Editing a nanobody against a Vibrio HemN C-terminal domain-containing protein

Target sequence: MQSNLCLQLHSSLHMDSLTLLRYLTLQPMGICHFAEIQSSITDYLSHPIDKVLNTLQSSDCIHLKENRIALTDFGLDFVEMNNYT

Starting nanobody: QVQLQESGGGLVQTGGSLRLSCKASGRTSGIRMMAWSRQAPGKQREFVASILIESGSKYYSGSVKGRFTVSRDNAKETVYLQMNDLKPEDSAVYYCAAIVRESIGGGTKRTKYWGRGTQVTVSS

Predicted complex (target, then binder):
Amino acid sequence: MQSNLCLQLHSSLHMDSLTLLRYLTLQPMGICHFAEIQSSITDYLSHPIDKVLNTLQSSDCIHLKENRIALTDFGLDFVEMNNYT
Amino acid sequence: QVQLQESGGGLVQTGGSLRLSCKASGRTSGIRMMAWSRQAPGKQREFVASILIESGSKYYSGSVKGRFTVSRDNAKETVYLQMNDLKPEDSAVYYCAAIVRESIGGGTKRTKYWGRGTQVTVSS
Repeated sequence: MQSNLCLQLHSSLHMDSLTLLRYLTLQPMGICHFAEIQSSITDYLSHPIDKVLNTLQSSDCIHLKENRIALTDFGLDFVEMNNYT
Repeated sequence: QVQLQESGGGLVQTGGSLRLSCKASGRTSGIRMMAWSRQAPGKQREFVASILIESGSKYYSGSVKGRFTVSRDNAKETVYLQMNDLKPEDSAVYYCAAIVRESIGGGTKRTKYWGRGTQVTVSS
């Protein structure tokens, strides 16, 4: 996607949260190192990754421990709720 | 095995308020999350707000944060959406949804149920 012209539409914090959670659903056990997720998805987010992570942690969708990010059952519920297929 | 019935929609002026209700019935014991979504003509359905059943934790989309409040009556299996400071862009069919978790062998199955929706129309 062209970064300057094609990104005139901002992703909401809700959409950024789903992007991060969906990425975690693809990881073994729903767990990922912070460095890996930062390098993999930051370019697809409109908000700073720290803000997205804090939002998800405060809503119990992830656990943050040391350098790891882990998807919770509540995070899986949230992803399923927002799957409109 | 879960049925959801929305009510409380209608016509309201800009700046007005409405309260939507969603009653869950059937096999409700496995419900873990209830949520509101909405769909305006020509647009995709979008998330509005959710509430976790056990903890009561709430989550709002940015477009409604500060104006809408989701809440739950534990005794009635009913969730509410209080909509304040309504704007024409809030006009949509509002749908209730629920996530049910079931244990299956060594894993968990999640099933989503939708209501039929209730129309909200905000006039200028």

The site is largely helical. It includes the target's acidic Asp73, Asp77 and Glu80, its hydrophobic Phe74, Phe78 and Met81, and loop residues Asp60 and Tyr84. Numbering is sequential along each chain, not by an antibody scheme, and edited residues always belong to the binder. All structures and outcomes here are a model's predictions, plausible but untested by experiment. Each step edits the incumbent, the best design so far, and is compared with it.

Step 1. Problem: What follows from asparagine in place of Met33, tryptophan in place of Met34 and arginine in place of Ile99? Solution: The modelled interface deteriorates sharply, and no reliable pose emerges. Met33 in CDR1 and Ile99 in CDR3 both lie against target Asp77 and Met81, which Met34 only grazes. Polar replacements may spoil this hydrophobic cover, though the edits cannot be separated.

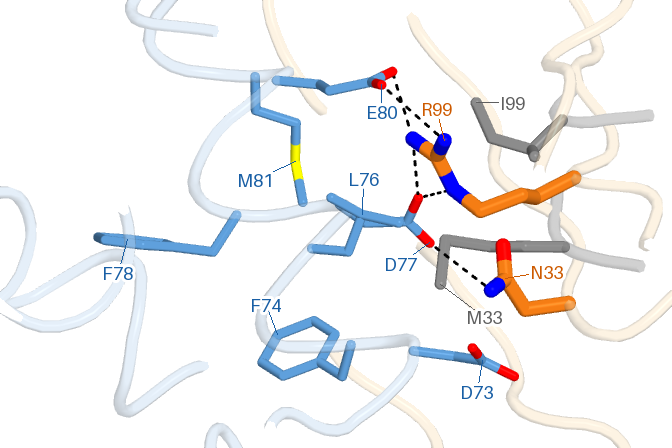
Edits at 33 and 99 near target Asp77, Phe78 and Met81, with old side chains gray, new ones orange and target residues blue. In every panel, a dashed line is a polar contact in that particular model; the text goes by what most predictions agree on, which may be fewer bonds.

Step 2. Problem: How does arginine in place of Met34 fare? Solution: Predicted binding is improved, and this becomes the incumbent. Arg34 makes no lasting target contact, but binder Arg101 now leans on target Phe74, suggesting an indirect effect.

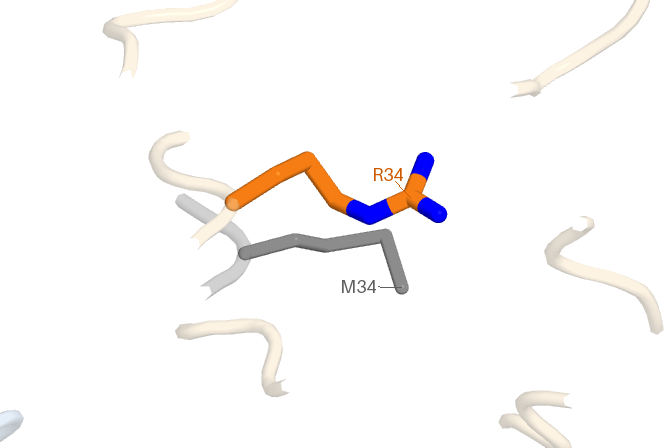
Arginine in place of Met34, with no target residue near enough to draw.

Step 3. Problem: What about arginine in place of Ala35, asparagine in place of Ser57 and threonine in place of Ile99? Solution: Computed binding goes far down, leaving the pose uncertain. Ala35 and Ile99 flank target Met81, while Ser57 in CDR2 hydrogen-bonds to target Asp60. Crowding or added polarity around the methionine is one possible cause.

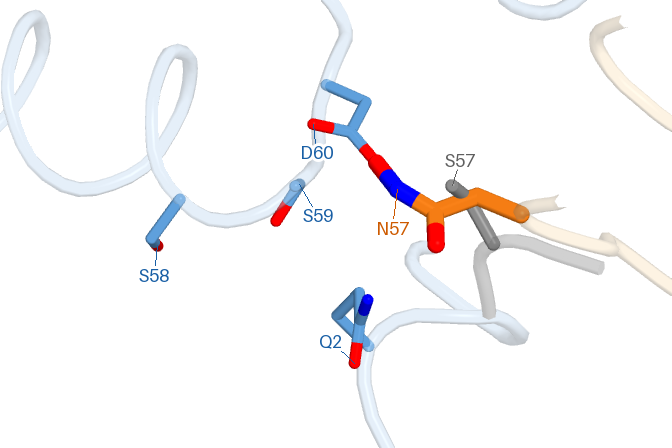
Asparagine in place of Ser57, near target Ser59 and Asp60.

Step 4. Problem: What comes of valine in place of Leu52 and asparagine in place of both Ile99 and Arg110? Solution: The variant underperforms badly in silico and has no dependable pose. Leu52 rests on target Phe74, Ile99 covers target Met81, and Arg110 forms salt bridges with target Asp73 and Asp77. Any of these could matter.

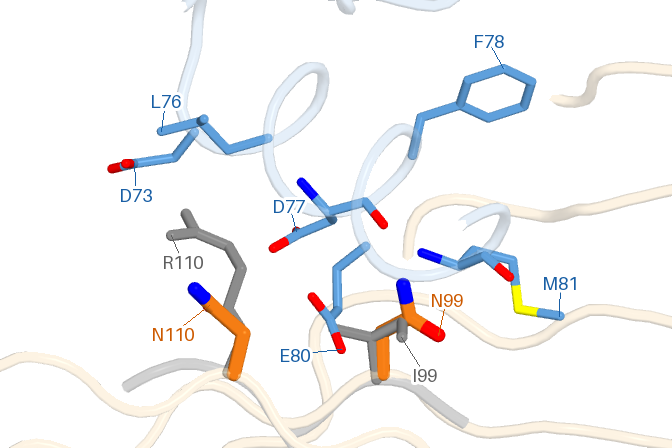
Asparagines at 99 and 110, near target Asp73, Asp77, Glu80 and Met81.

Step 5. Problem: What does aspartate in place of Tyr59 do? Solution: The design is predicted to bind far more weakly, without a settled pose. This CDR2 tyrosine lies against the target's His14, Thr55, Ser59 and Phe78 and hydrogen-bonds to its Ser17. A short, charged side chain probably cannot fill that space.

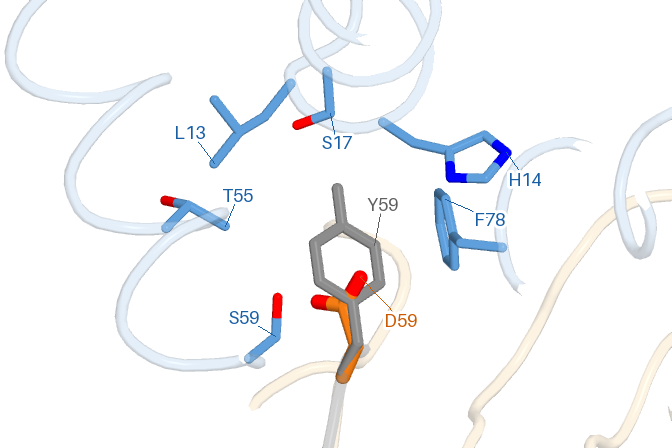
Aspartate in place of Tyr59, near target His14, Ser17 and Phe78.

Step 6. Problem: And isoleucine in place of Arg101? Solution: Predicted binding is greatly reduced, and the model cannot place the binder reliably. Arg101 in CDR3 pairs with target Asp73 and Asp77. Isoleucine has neither its charge nor its reach, which likely explains the loss.

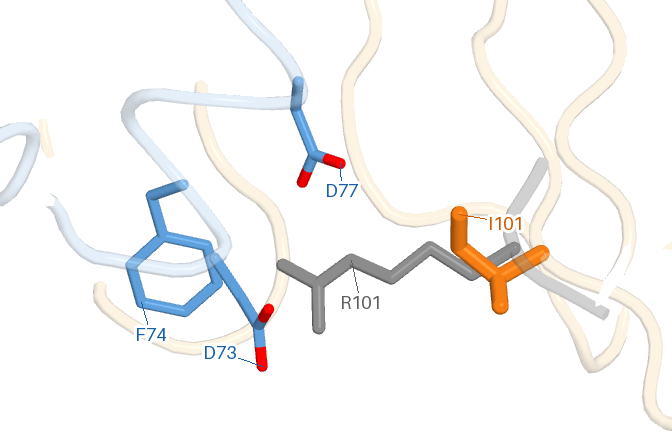
Isoleucine in place of Arg101, near target Asp73, Phe74 and Asp77.

Step 7. Problem: How do isoleucine in place of Leu52 and tryptophan in place of Arg101 perform? Solution: Computed binding drops steeply, with no trustworthy pose. Both original residues touch target Phe74. Tryptophan might suit that ring but cannot form salt bridges with the aspartates; the part played by Ile52 is unknown.

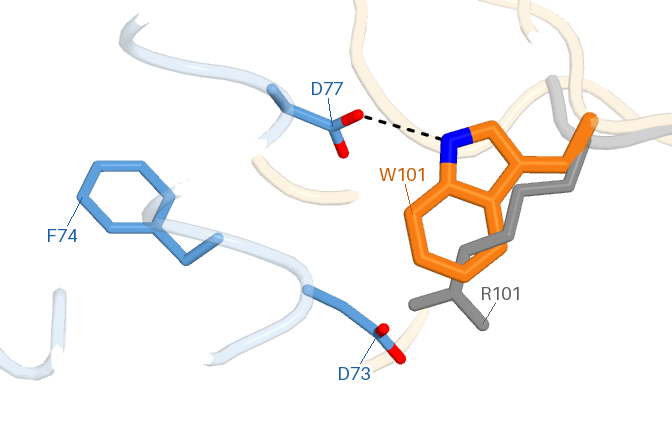
Tryptophan in place of Arg101, near target Asp73, Phe74 and Asp77.

Step 8. Problem: What happens with glycine in place of Arg110? Solution: The modelled interface deteriorates severely, and the pose is unresolved. Besides its salt bridges, this CDR3 arginine hydrogen-bonds to the backbone of target Asp73 and lies along target Leu76 and Glu80. Glycine removes the whole side chain, so both charge and packing are probably missed.

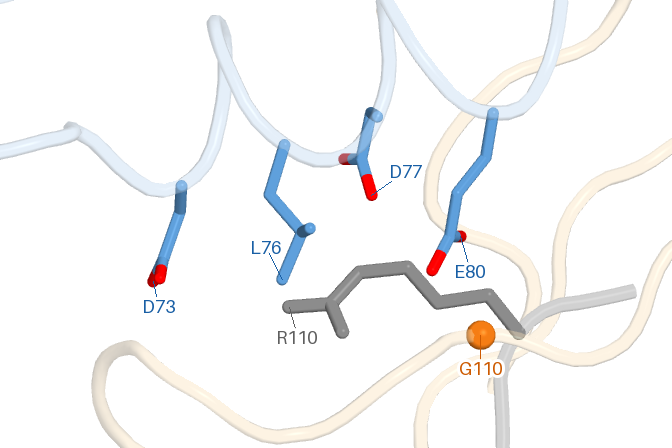
Glycine in place of Arg110, near target Asp73, Leu76, Asp77 and Glu80.

Step 9. Problem: What follows from leucine in place of Met33 and threonine in place of Glu102? Solution: The pair outperforms the incumbent in silico and is carried forward. Leu33 keeps the methionine's contacts with target Asp77, Phe78 and Met81, and position 102 has no steady contact before or after. Binder Arg101 even loses its salt bridge to target Asp73, so contacts do not explain the gain. Shedding a negative charge near an acidic surface may help.

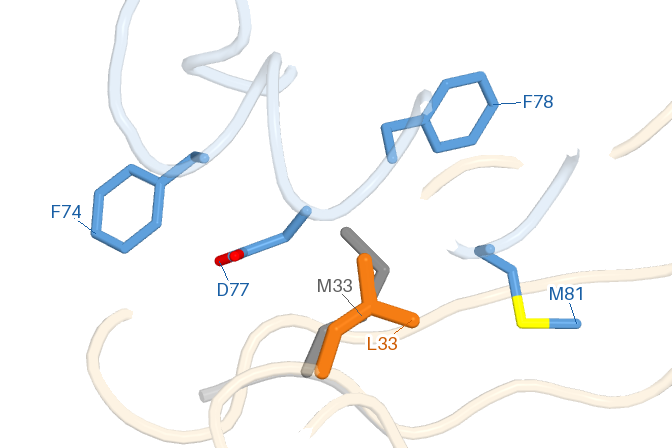
Leucine in place of Met33, near target Phe74, Asp77, Phe78 and Met81.

Step 10. Problem: How does arginine in place of Ser55 fare? Solution: Computed binding goes up, and the edit stays. In CDR2, the serine's hydrogen bond to target Asp60 gives way to a salt bridge, and the longer side chain also touches target Phe74. Binder Tyr59 gains contact with target Ser59. Matching the aspartate's charge is the likely benefit.

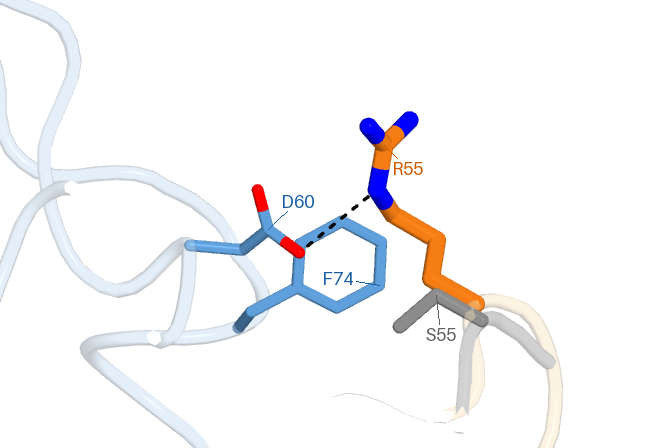
Arginine in place of Ser55, near target Asp60 and Phe74.

Step 11. Problem: What about isoleucine in place of Leu33, arginine in place of Ala35 and lysine in place of Arg101? Solution: Predicted binding is much reduced, and the binder docks differently. Ile33 trades target Phe78 for Glu80, and Lys101 pairs with target Asp73 instead of Asp77. Arg35 hydrogen-bonds to the backbone of target Glu80 and Asn83, where alanine sat against Met81. Its bulk may force the shift, though no variant isolates it.

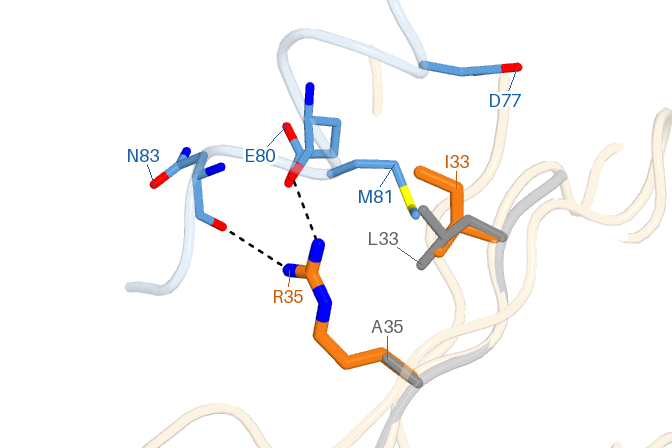
Isoleucine at 33 and arginine at 35, near target Asp77, Glu80, Met81 and Asn83.

Step 12. Problem: What does serine in place of Ile99 do? Solution: It underperforms heavily in silico, in an altered pose. Serine hydrogen-bonds to target Glu80 but gives up the isoleucine's packing on target Asp77, Glu80 and Met81. This lone edit suggests that nonpolar bulk is worth more here than a hydrogen bond.

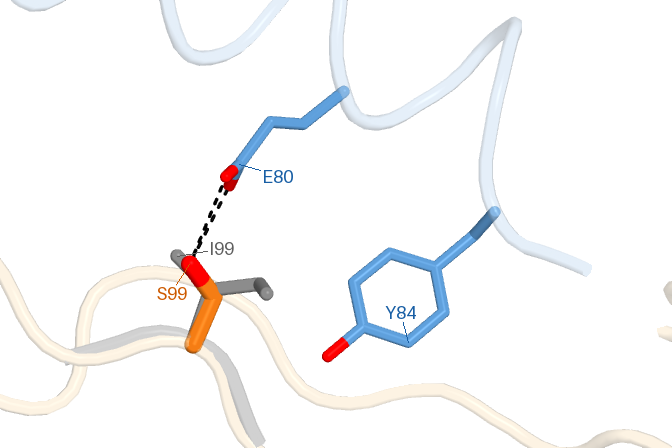
Serine in place of Ile99, near target Glu80 and Tyr84.

Step 13. Problem: What comes of serine in place of Leu52, threonine in place of Lys58 and arginine in place of Lys109? Solution: The design is predicted to bind more tightly and becomes the incumbent. Ser52 still touches target Phe74, position 58 still only brushes target Ser59, and 109 has no stable contact. Binder Leu33 now reaches target Phe74 as Arg55 leaves it. Binder Ser57 gains a hydrogen bond to the backbone of target Ser59, and binder Arg110 adds packing on target Asp77. A smaller residue at 52 may let its neighbours settle, but no single edit can be credited.

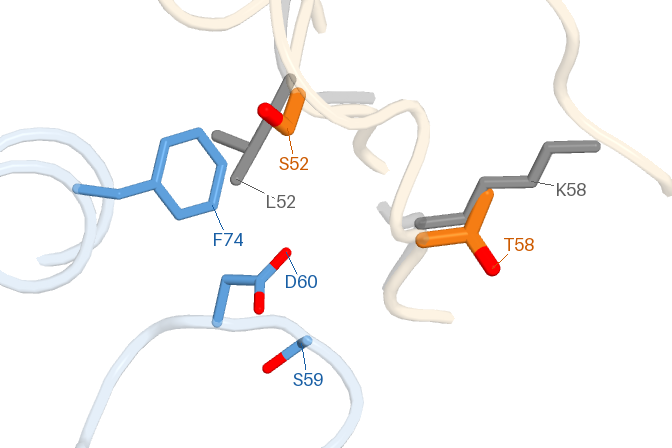
Serine at 52 and threonine at 58, near target Ser59, Asp60 and Phe74.

Step 14. Problem: And methionine in place of Leu33, tyrosine in place of Ser52 and lysine in place of Ile99? Solution: Computed binding falls a long way, and no convincing pose remains. Methionine served at 33 in earlier incumbents, so suspicion falls on a large ring crowding target Phe74 or a charge beside target Met81.

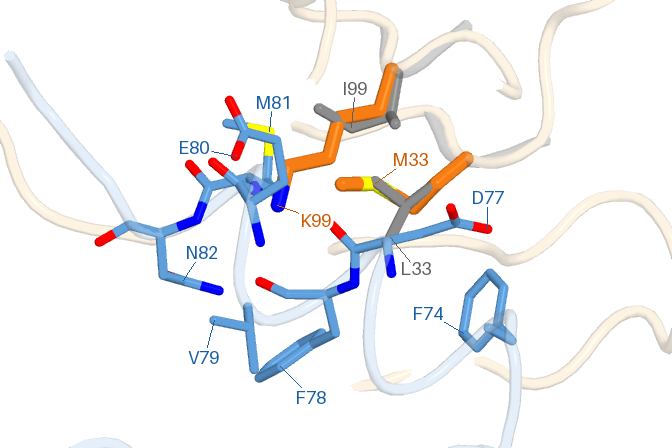
Methionine at 33 and lysine at 99, near target Phe74, Asp77, Phe78 and Met81.

Step 15. Problem: How do threonine in place of Val100 and isoleucine in place of Thr108 perform? Solution: Predicted binding is reduced. Neither CDR3 position holds a target contact before or after, so the contacts offer no explanation; loop shape might be involved.

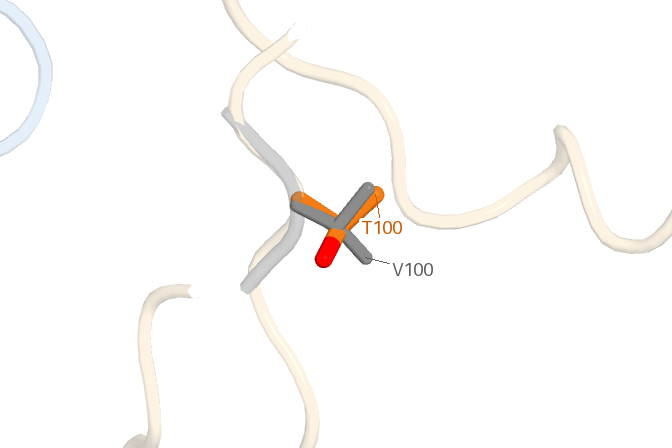
Threonine in place of Val100, with no target residue within drawing range.

Step 16. Problem: What follows from lysine in place of both Arg55 and Ile99, with asparagine in place of Tyr59? Solution: The modelled interface deteriorates drastically, with no credible pose. Lys55 could still pair with target Asp60. Losing the tyrosine's broad contact and the isoleucine's cover of target Met81 seems likelier to matter, given steps 5 and 12.

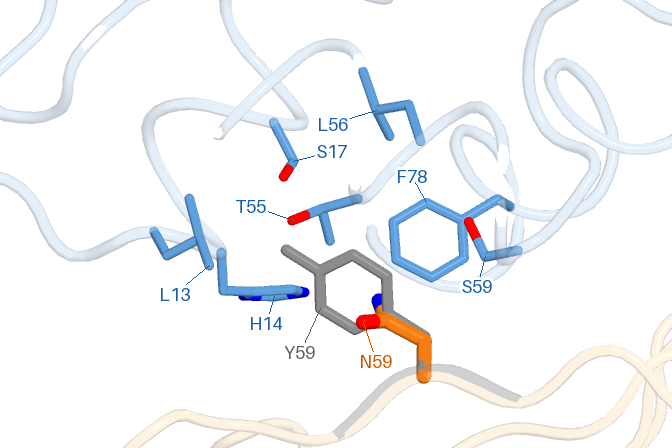
Asparagine in place of Tyr59, near target Leu13, His14, Ser17 and Phe78.

Step 17. Problem: What happens with isoleucine in place of Leu33? Solution: The design is predicted to bind more weakly. Ile33 keeps target Phe74, Phe78 and Met81 but loses Asp77. Binder Arg110 also loses its salt bridge to target Asp73, and binder Trp114 its contact with target Met81. Branching next to the backbone apparently fits less well here.

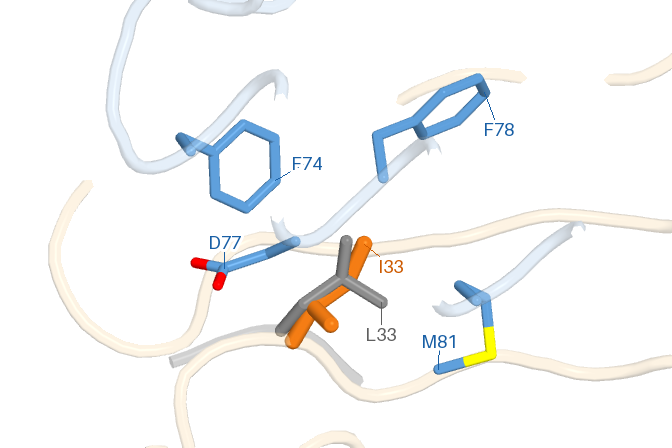
Isoleucine in place of Leu33, near target Phe74, Asp77, Phe78 and Met81.

Step 18. Problem: What about leucine in place of Tyr59 and isoleucine in place of Lys112? Solution: Computed binding goes down sharply. Of the tyrosine's partners, Leu59 keeps only target Phe78, losing hydrogen bonds to target Ser17 and the Leu13 backbone. Ile112 touches target Met81 and Tyr84 but lacks the lysine's hydrogen bonds to the backbone of target Glu80, Met81 and Asn83. Binder Leu33 and Ser57 also lose contacts, while Arg101 regains its salt bridge to target Asp73. Nonpolar packing seems a poor substitute for the lost bonds.

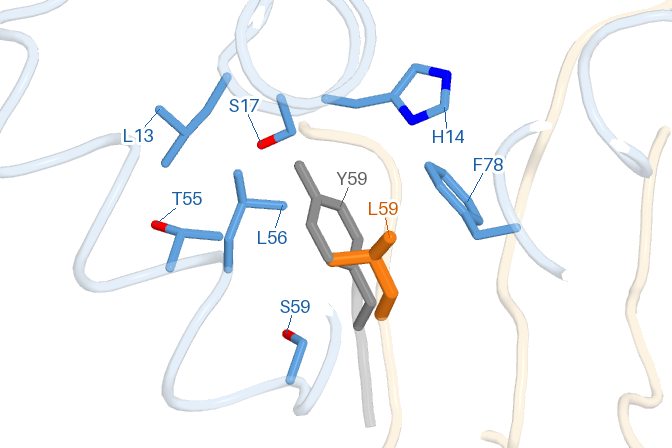
Leucine in place of Tyr59, near target Leu13, His14, Ser17 and Phe78.

The best design is the incumbent from step 13, which far outperforms the start in silico and has a confidently modelled interface. It carries Leu33, Arg34, Ser52, Arg55, Thr58, Thr102 and Arg109.

Final sequence: QVQLQESGGGLVQTGGSLRLSCKASGRTSGIRLRAWSRQAPGKQREFVASISIERGSTYYSGSVKGRFTVSRDNAKETVYLQMNDLKPEDSAVYYCAAIVRTSIGGGTRRTKYWGRGTQVTVSS

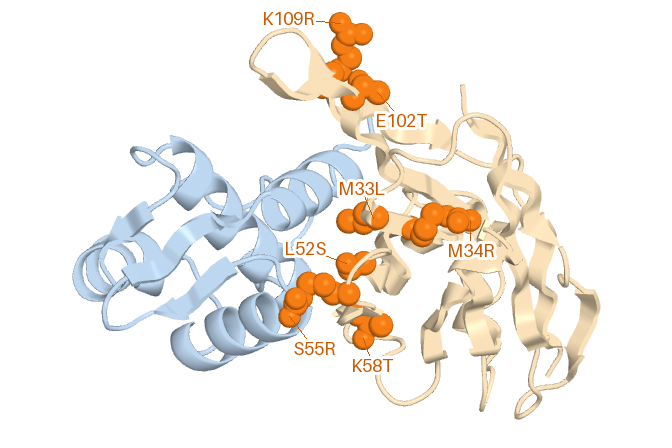
The final complex, target pale blue and binder pale orange, with side chains that differ from the start as orange spheres.

The predictions favor a nonpolar core over the target's Phe74, Phe78 and Met81, formed by binder Leu33, Ile99 and a small Ala35. They favor arginines facing the acidic residues: 101 and 110 for target Asp73 and Asp77, and 55 for target Asp60. Binder Tyr59 supplies both a broad ring and hydrogen bonding near target His14 and Ser17, Lys112 bonds to the target backbone, and framework Ser37, Arg45 and Trp114 meet target Tyr84.

The predictions argue against polar or charged residues at 99, smaller side chains at 59, uncharged ones at 101 or 110, and isoleucine at 33. Bulk at 35 or 52 is also suspect, though it was tried only alongside other edits.